# A nanobody against a Burkholderia DUF3455 protein, mutation by mutation

We start with a nanobody that lies across strands and loops of its target, a DUF3455 domain-containing protein from Burkholderia, using its framework as well as its CDR loops.

Here is the target: HDATVPDSLRGAHAEAWQETLMAVGDQVYRCRRVPAQAADTPGASAGDTLRWLPYGPEATLVDARGRSVGALTPGRYFLAHDGSFAVGKTEAATIVDASALPWVRYTIAASTRARGGRDGRMTRVSTVIRINTRGGLPASDSCRLEGTQLYVPYFATYLVYRPAAAAR

And here is the starting design: QVQLQESGGGLVQPGGSLRLSCAASGFTLDDGLMSWVRQAPGEGREWVSSINLESGSTYYADSVKGRFTIARDNVKNTLYLLMDSLKSDDTAVYYCARIPSPDSDLSWGQGTQVTVSS

The two are predicted to dock like this:
């Protein structure tokens, strides 16, 4: 697991791999108006353009046995069917294949137990690393109708880590 | 600023139904993710259901799938949780939440108590 992770996505603290999940779904974009840079647009006044801006993945999380075990909703919400969840924050990203979404390290600042206070899939998760991405990039950066959505198929592997246990 | 206020909780018998409401102010329910999260006495928070406000996609934990329905009303700027076939282990304080980032930008309501008891 760790051997496939680029150094730029490794953390400063010891981490213990817990599970590898696959994601099957879409990277979501919304057409939004963004300012054009006057210096970047020769002869034109500062005006707005319409661009696909990423909202984040919306995907089914699948375990090694092929079962749906949760959802990844736009961005960084890892929601397990057992009721545990983890909320991530992008810490680092690296483009490995320019034709696909970047690989990403998420720091997990909040994670919870499952129903009944039991340990769940997302309990004590401290880090998630997205690797082996496929797809997820729009065919064009520009869009024509503000507020519309674009769903671009993607696949990825998510490595799930907990803090390393102390040697005791 | 951003405020969320839950209501509609109460005491019900097993098999009963409730509708929880979450009135939002300071933002519109037109994009992003909204969630229902519950906390039983002496336990941590448990995710129940989410809706992507832009796509309309809905998500449920196994413990409530088929019994609970998340919905929104953009005119009233209100998120709902329709709860059917309630069980005693659904007893909890239910929170409406935007969980945009850990620890610094959480937006919670104050919660509404649901008690399922015979």
């Amino acid at each position: 697991h760790d051997a496939t992770v680029p150094d730029s996505l490794r953390g400063a603290h010891a981490e213990a791999w817990q599970e590898t999940l696959m994601a099957v779904g879409d990277q979501v974009y919304r057409c939004r108006r963004v300012p054009a840079q006057a210096a970047d647009t020769p002869g034109a006044s500062a005006g707005d353009t319409l661009r696909w801006l990423p909202y984040g993945p919306e995907a089914t999380l699948v375990d090694a046995r092929g079962r749906s075990v949760g959802a990844l909703t736009p961005g960084r919400y890892f929601l397990a069917h057992d009721g545990s969840f983890a909320v991530g924050k992008t810490e680092a990203a690296t483009i490995v294949d320019a034709s696909a979404l970047p690989w990403v390290r998420y720091t997990i600042a909040a994670s919870t137990r499952a129903r009944g206070g039991r340990d769940g899939r997302m309990t004590r998760v401290s880090t998630v690393i997205r690797i082996n991405t496929r797809g997820g990039l729009p065919a064009s950066d520009s869009c024509r109708l503000e507020g519309t959505q674009l769903y671009v198929p993607y696949f990825a592997t998510y490595l799930v880590y907990r803090p390393a246990a102390a040697a005791r | 600023q951003v405020q969320l206020q839950e209501s509609g909780g109460g005491l019900v018998q097993p098999g009963g139904s409730l509708r929880l409401s979450c009135a939002a102010s300071g933002f519109t329910l037109d994009d992003g993710l909204m969630s229902w999260v519950r906390q039983a006495p002496g336990e941590g928070r448990e995710w129940v259901s989410s809706i992507n406000l832009e796509s309309g996609s809905t998500y449920y934990a196994d413990s409530v799938k088929g019994r609970f329905t998340i919905a929104r009303d953009n005119v009233k700027n209100t998120l709902y949780l329709l709860m059917d076939s309630l069980k005693s282990d659904d007893t909890a304080v239910y929170y409406c939440a935007r969980i945009p980032s850990p620890d610094s930008d959480l937006s919670w309501g104050q919660g509404t108590q649901v008690t399922v008891s015979s």

Keep in mind that every structure, and every gain, loss or tie, is computed rather than measured. Numbering runs sequentially along each chain, with no antibody scheme, and all mutations are in the binder.

In CDR1, Asp31 rests on target Tyr55, and Leu33 on target Tyr77. In CDR2, Glu54 forms a salt bridge with target Arg30, while Ser57 and Tyr59 hydrogen-bond to target Glu58. From CDR3, Ile99 covers target Tyr77, Phe85 and Val87, and framework Trp47 lies against target Leu79, Ala80, Gly83 and Phe85.

## 1. Position 57

We change serine 57 to aspartate, and predicted affinity decreases. The variant cannot be placed reliably on the target. Ser57 hydrogen-bonds to target Glu58, so an aspartate here probably meets a repelling negative charge.

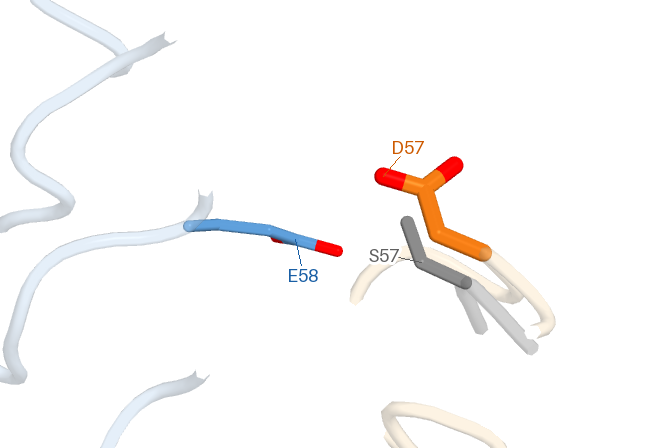
Serine 57 to aspartate beside target Glu58, with the old side chain gray, the new one orange and target residues blue. The close-ups each come from a single predicted structure, whose polar contacts are dashed; the discussion ignores those that don't recur across predictions.

## 2. Positions 100 and 102

We mutate proline 100 to leucine and proline 102 to glutamate, and the ranking hardly moves. These CDR3 prolines only graze the target, at Tyr77 and at Gly88 and Lys89 respectively, and their replacements merely brush its Gly75. We keep the prolines.

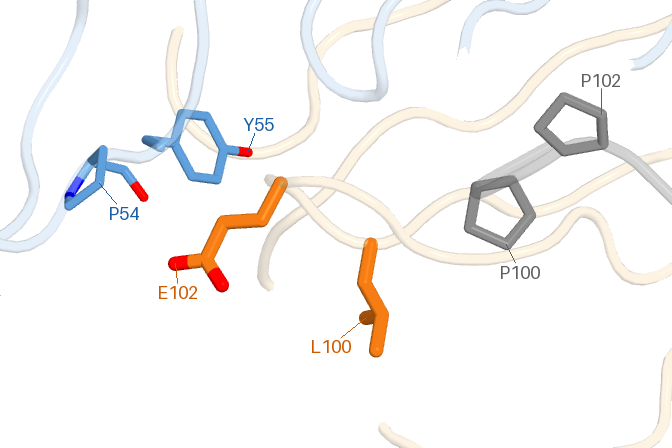
Proline 100 to leucine and proline 102 to glutamate with target Pro54 and Tyr55, the old binder overlaid on the new pose.

## 3. Positions 33 and 100

With leucine 33 to proline and proline 100 to leucine, predicted binding is weaker. No dependable pose emerges. Since Leu100 is tolerated in the previous variant, suspicion falls on Pro33, which constrains the backbone and removes the leucine resting on target Tyr77.

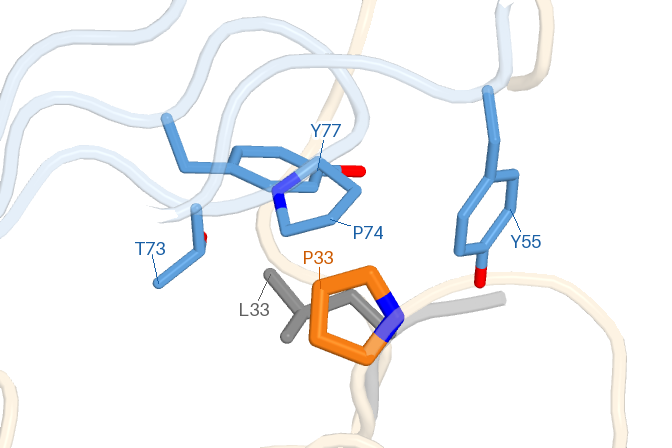
Leucine 33 to proline among target Tyr55, Thr73, Pro74 and Tyr77.

## 4. Position 31

Changing aspartate 31 to glutamate leaves predicted affinity about level. The longer side chain swaps contact with target Tyr55 for a salt bridge to target Arg30, apparently an even trade. The start remains the best design so far.

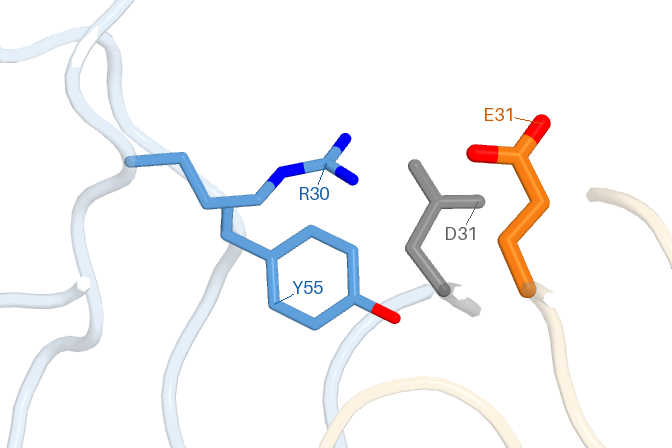
Aspartate 31 to glutamate with target Arg30 and Tyr55.

## 5. Positions 52 and 101

Now take asparagine 52 to valine with serine 101 to asparagine. This variant ranks higher and becomes the best design so far. Asn52 only skims target Glu58 and Pro74, whereas Val52 settles against target Thr73 and Pro74, though binder Ile99 leaves target Val87. Neither residue at 101 holds a steady contact, so valine is the likelier contributor, but the pair cannot settle that.

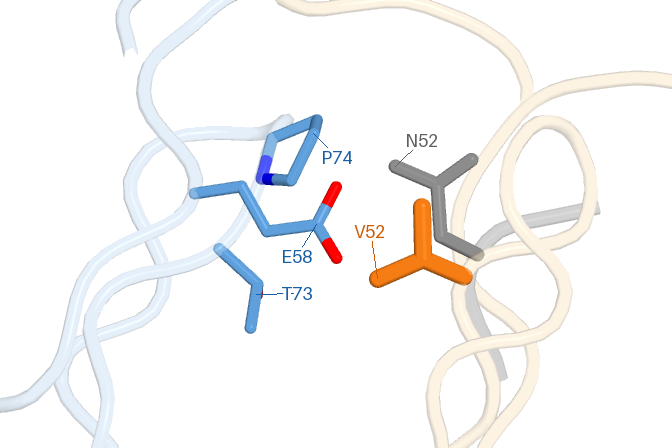
Asparagine 52 to valine near target Glu58, Thr73 and Pro74.

## 6. Positions 35 and 57

We combine serine 35 to aspartate with serine 57 to aspartate, and predicted affinity decreases sharply. The pose becomes uncertain. Repulsion between Asp57 and target Glu58 is again plausible. Ser35 has no lasting target contact, and we cannot separate out its mutation's share.

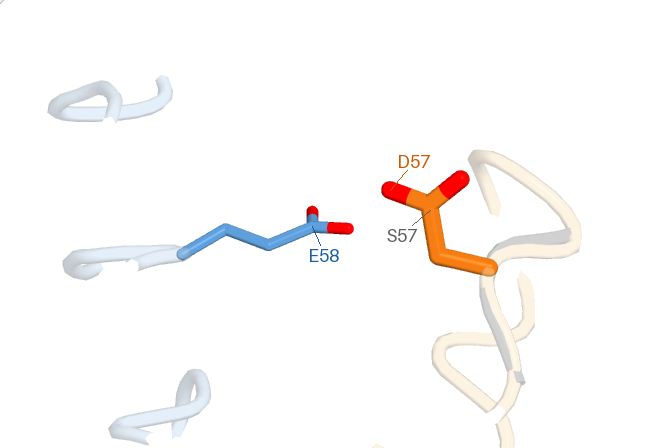
Serine 57 to aspartate beside target Glu58, the variant overlaid on the earlier design's pose.

## 7. Positions 54 and 55

With glutamate 54 to aspartate and serine 55 to isoleucine, predicted binding is stronger, and both carry forward. Like the glutamate, Asp54 contacts target Tyr55 and Gln149, but it also makes the salt bridge to target Arg30, which Glu54 lacks by this stage. Ile55 exchanges serine's hydrogen bond to target Glu58 for packing against target Val28 and Tyr55, and burying that nonpolar surface may help. Elsewhere, binder Ile99 regains target Val87, and binder Val52 loses target Thr73.

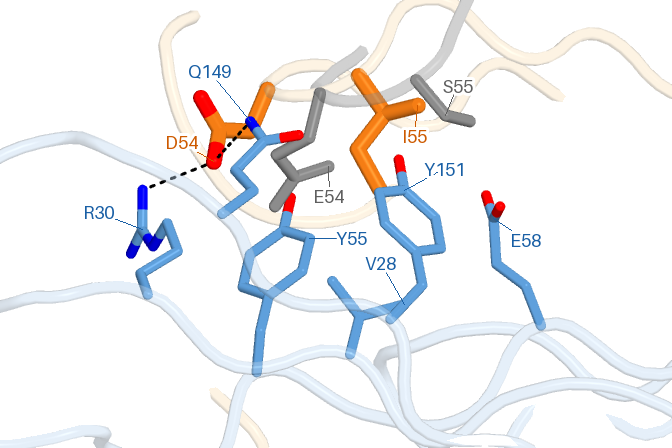
Glutamate 54 to aspartate and serine 55 to isoleucine amid target Val28, Arg30, Tyr55, Glu58, Gln149 and Tyr151.

## 8. Positions 52 and 101

We return valine 52 to asparagine and asparagine 101 to serine. Predicted affinity increases, and we keep both. Where valine leans on target Tyr55 and Pro74, Asn52 hydrogen-bonds to target Thr73 and the Pro74 backbone. Position 101 still has no steady partner.

Nearby, binder Asp54 trades its salt bridge with target Arg30 for a backbone hydrogen bond, binder Ile55 reaches target Pro74, and binder Tyr59 bonds to target Thr73. Notice that the preferred residue at 52 seems to depend on its neighbours.

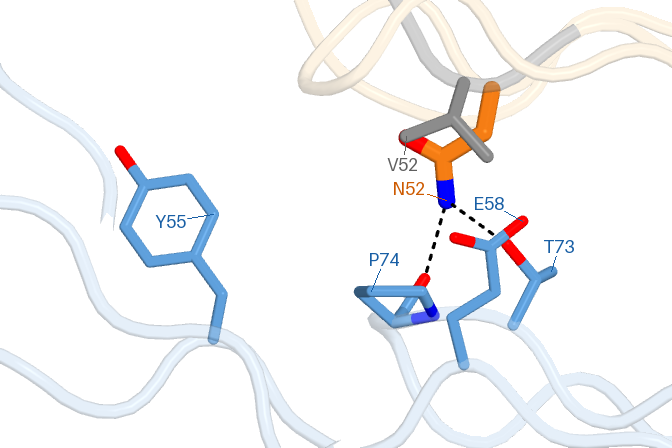
Valine 52 to asparagine with target Tyr55, Glu58, Thr73 and Pro74.

## 9. Positions 33 and 50

Pairing leucine 33 to glycine with serine 50 to isoleucine gives a variant that ranks far lower. It has no trustworthy pose. Glycine removes the side chain that meets target Tyr77, and isoleucine may crowd target Leu79, which Ser50 just brushes. Either could be responsible.

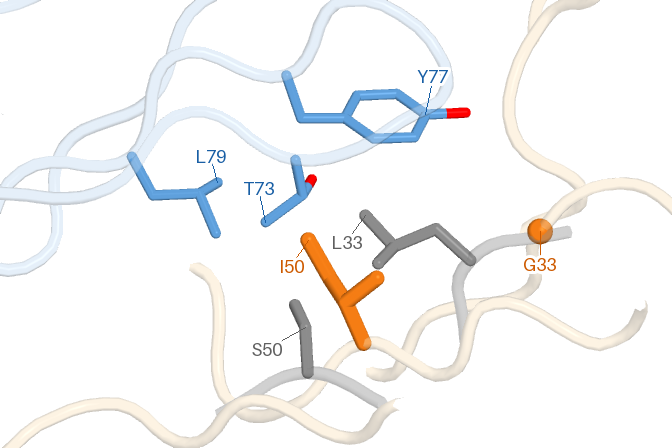
Leucine 33 to glycine and serine 50 to isoleucine near target Thr73, Tyr77 and Leu79.

## 10. Position 99

We mutate isoleucine 99 to methionine. Predicted binding is stronger, making this the best design so far. Met99 keeps target Tyr77 and Phe85, while contact with target Val87 passes to binder Pro100, and binder Pro102 leaves target Lys89. A flexible, unbranched chain may fit those aromatic rings more comfortably.

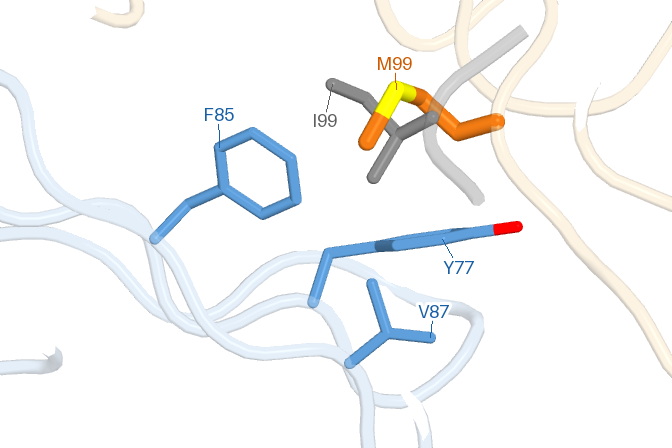
Isoleucine 99 to methionine with target Tyr77, Phe85 and Val87.

## 11. Position 55

When we change isoleucine 55 to serine, predicted affinity decreases steeply. Isoleucine lies against target Glu58 and Pro74; serine hydrogen-bonds to that glutamate and touches target Tyr151. Binder Asp31 gains a salt bridge to target Arg30, but CDR2 loses a hydrogen-bond network: Asn52 to target Thr73 and Pro74, and Asp54's backbone bond with target Arg30. Isoleucine probably holds the loop where that network can form.

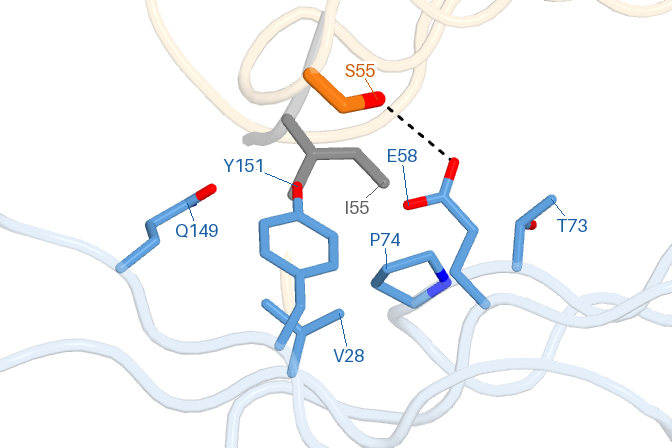
Isoleucine 55 to serine among target Val28, Glu58, Thr73, Pro74, Gln149 and Tyr151.

## 12. Positions 50 and 55

Next come serine 50 to threonine and isoleucine 55 to arginine, and the variant ranks much lower. Thr50 makes fuller contact with target Leu79, and Arg55 forms salt bridges with target Asp26 and Glu58. Yet position 55 leaves target Pro74 and the same CDR2 network disappears, a loss that charge pairing apparently cannot repay.

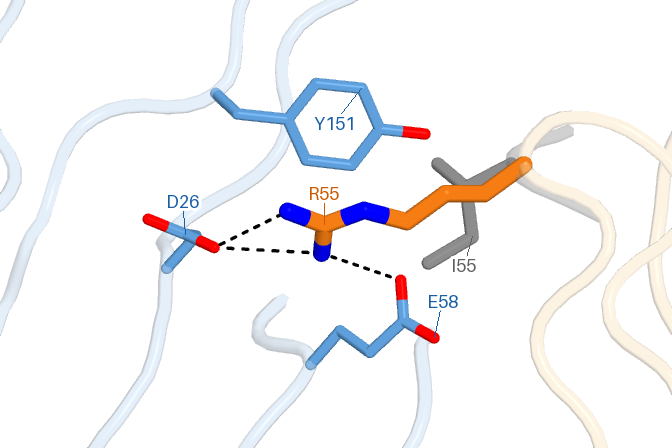
Isoleucine 55 to arginine with target Asp26, Glu58 and Tyr151, the old binder overlaid on the new pose.

## 13. Position 33

With leucine 33 to threonine, predicted binding is far weaker. Threonine still touches target Tyr77, so that contact alone doesn't explain the result. The CDR2 network is lost again, suggesting that the larger, nonpolar leucine helps support the neighbouring loop.

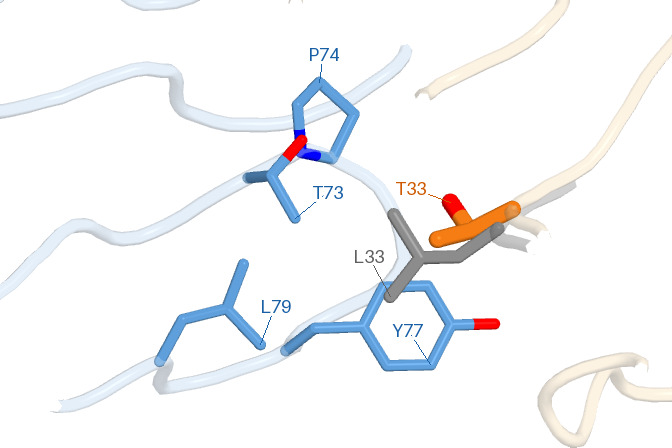
Leucine 33 to threonine near target Thr73, Pro74, Tyr77 and Leu79.

## 14. Positions 55 and 99

We try isoleucine 55 to lysine with methionine 99 to tyrosine, and predicted affinity decreases greatly. Lys55 meets target Tyr151 instead of Glu58 and Pro74. Tyr99 keeps target Tyr77 but exchanges Phe85 for Gly75 and Val87. The binder shifts and the CDR2 network breaks, and either mutation could contribute.

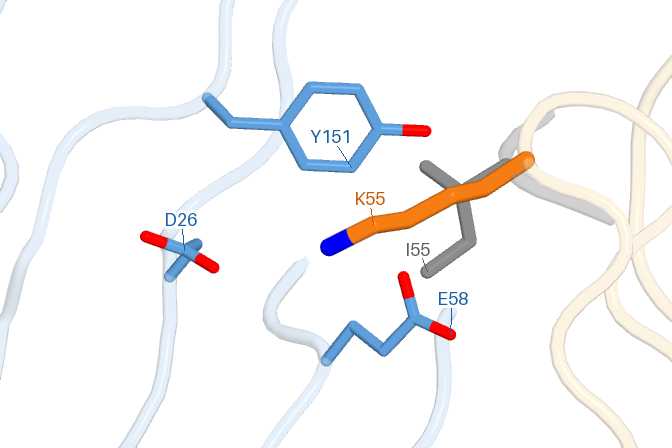
Isoleucine 55 to lysine with target Asp26, Glu58 and Tyr151, the old binder overlaid on the new pose.

## 15. Positions 52 and 55

The variant with asparagine 52 to tyrosine and isoleucine 55 to leucine ranks far lower. Tyr52 rests on target Tyr55 and Pro74 without asparagine's hydrogen bonds. Leu55, like serine, arginine and lysine, contacts target Tyr151 rather than Pro74. Isoleucine's shape may therefore matter beyond its hydrophobicity, though leucine is not tested alone.

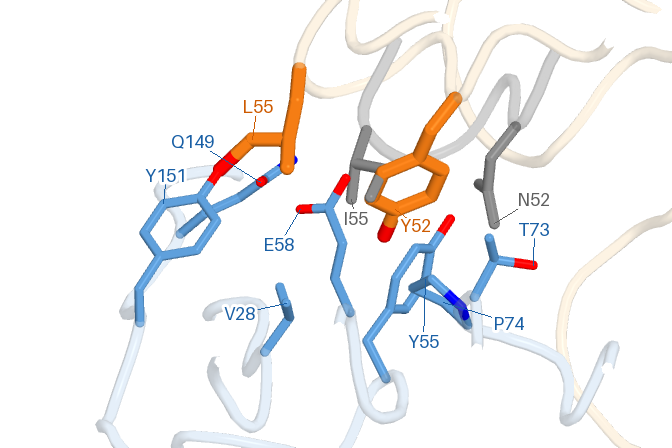
Asparagine 52 to tyrosine and isoleucine 55 to leucine amid target residues including Tyr55, Thr73, Pro74 and Tyr151.

## 16. Position 101

We change serine 101 to threonine, and predicted binding is essentially unchanged. Either side chain only grazes target Tyr77, so the extra methyl group seems to have little to do. Serine stays.

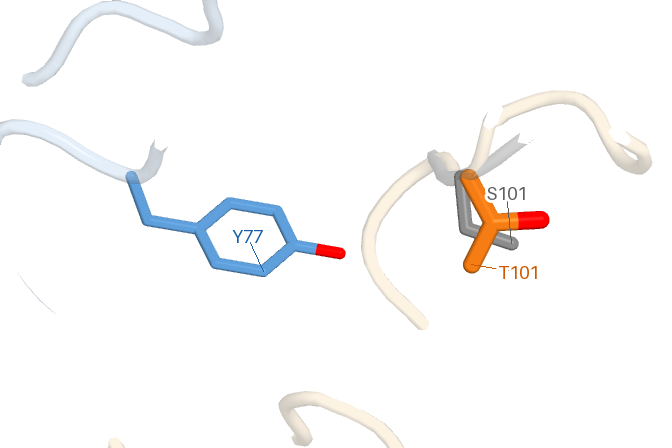
Serine 101 to threonine beside target Tyr77.

## 17. Positions 59 and 101

With tyrosine 59 to leucine and serine 101 to alanine, predicted binding is much weaker. Tyr59 hydrogen-bonds to target Glu58 and Thr73 and covers target Ala71, Thr73 and Leu79; leucine retains only the packing against Thr73. Framework Ser63 and Asp89 also lose target Arg115. Ala101 gives up just a glancing contact, so the missing tyrosine is the likelier cause.

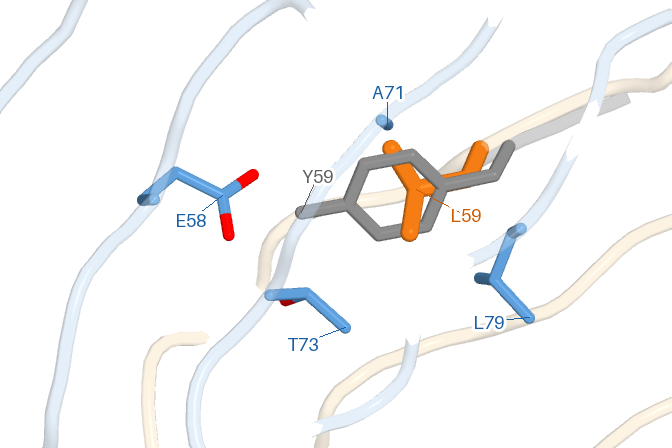
Tyrosine 59 to leucine with target Glu58, Ala71, Thr73 and Leu79.

## What this target wants

The best design overall is variant 10, which ranks far higher than the start and has a confidently predicted interface. It carries glutamate 54 to aspartate, serine 55 to isoleucine and isoleucine 99 to methionine.

Here is its sequence: QVQLQESGGGLVQPGGSLRLSCAASGFTLDDGLMSWVRQAPGEGREWVSSINLDIGSTYYADSVKGRFTIARDNVKNTLYLLMDSLKSDDTAVYYCARMPSPDSDLSWGQGTQVTVSS

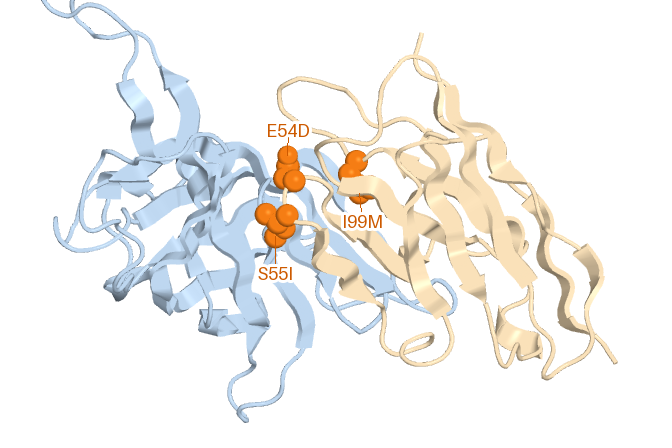
The whole complex, target pale blue and binder pale orange, with side chains that differ from the start as orange spheres.

The predictions favor a CDR2 that combines close packing with hydrogen bonds: isoleucine at 55 against target Glu58 and Pro74, asparagine at 52 bonding to target Thr73 and Pro74, and tyrosine at 59 offering both ring and hydroxyl. Asp54 accompanies them beside target Arg30, though its own contribution is never isolated.

They also favor nonpolar side chains over the target's Tyr77, Leu79 and Phe85 patch, supplied by binder Leu33, Met99 and Trp47. Trp47, Asp62 and Asp89 provide framework contacts that no mutation tests, while binder positions 31 and 101 tolerate conservative changes.

The predictions disfavor aspartate at 57 beside target Glu58, smaller residues at 33, and any of the tested replacements for Ile55, even when new salt bridges appear.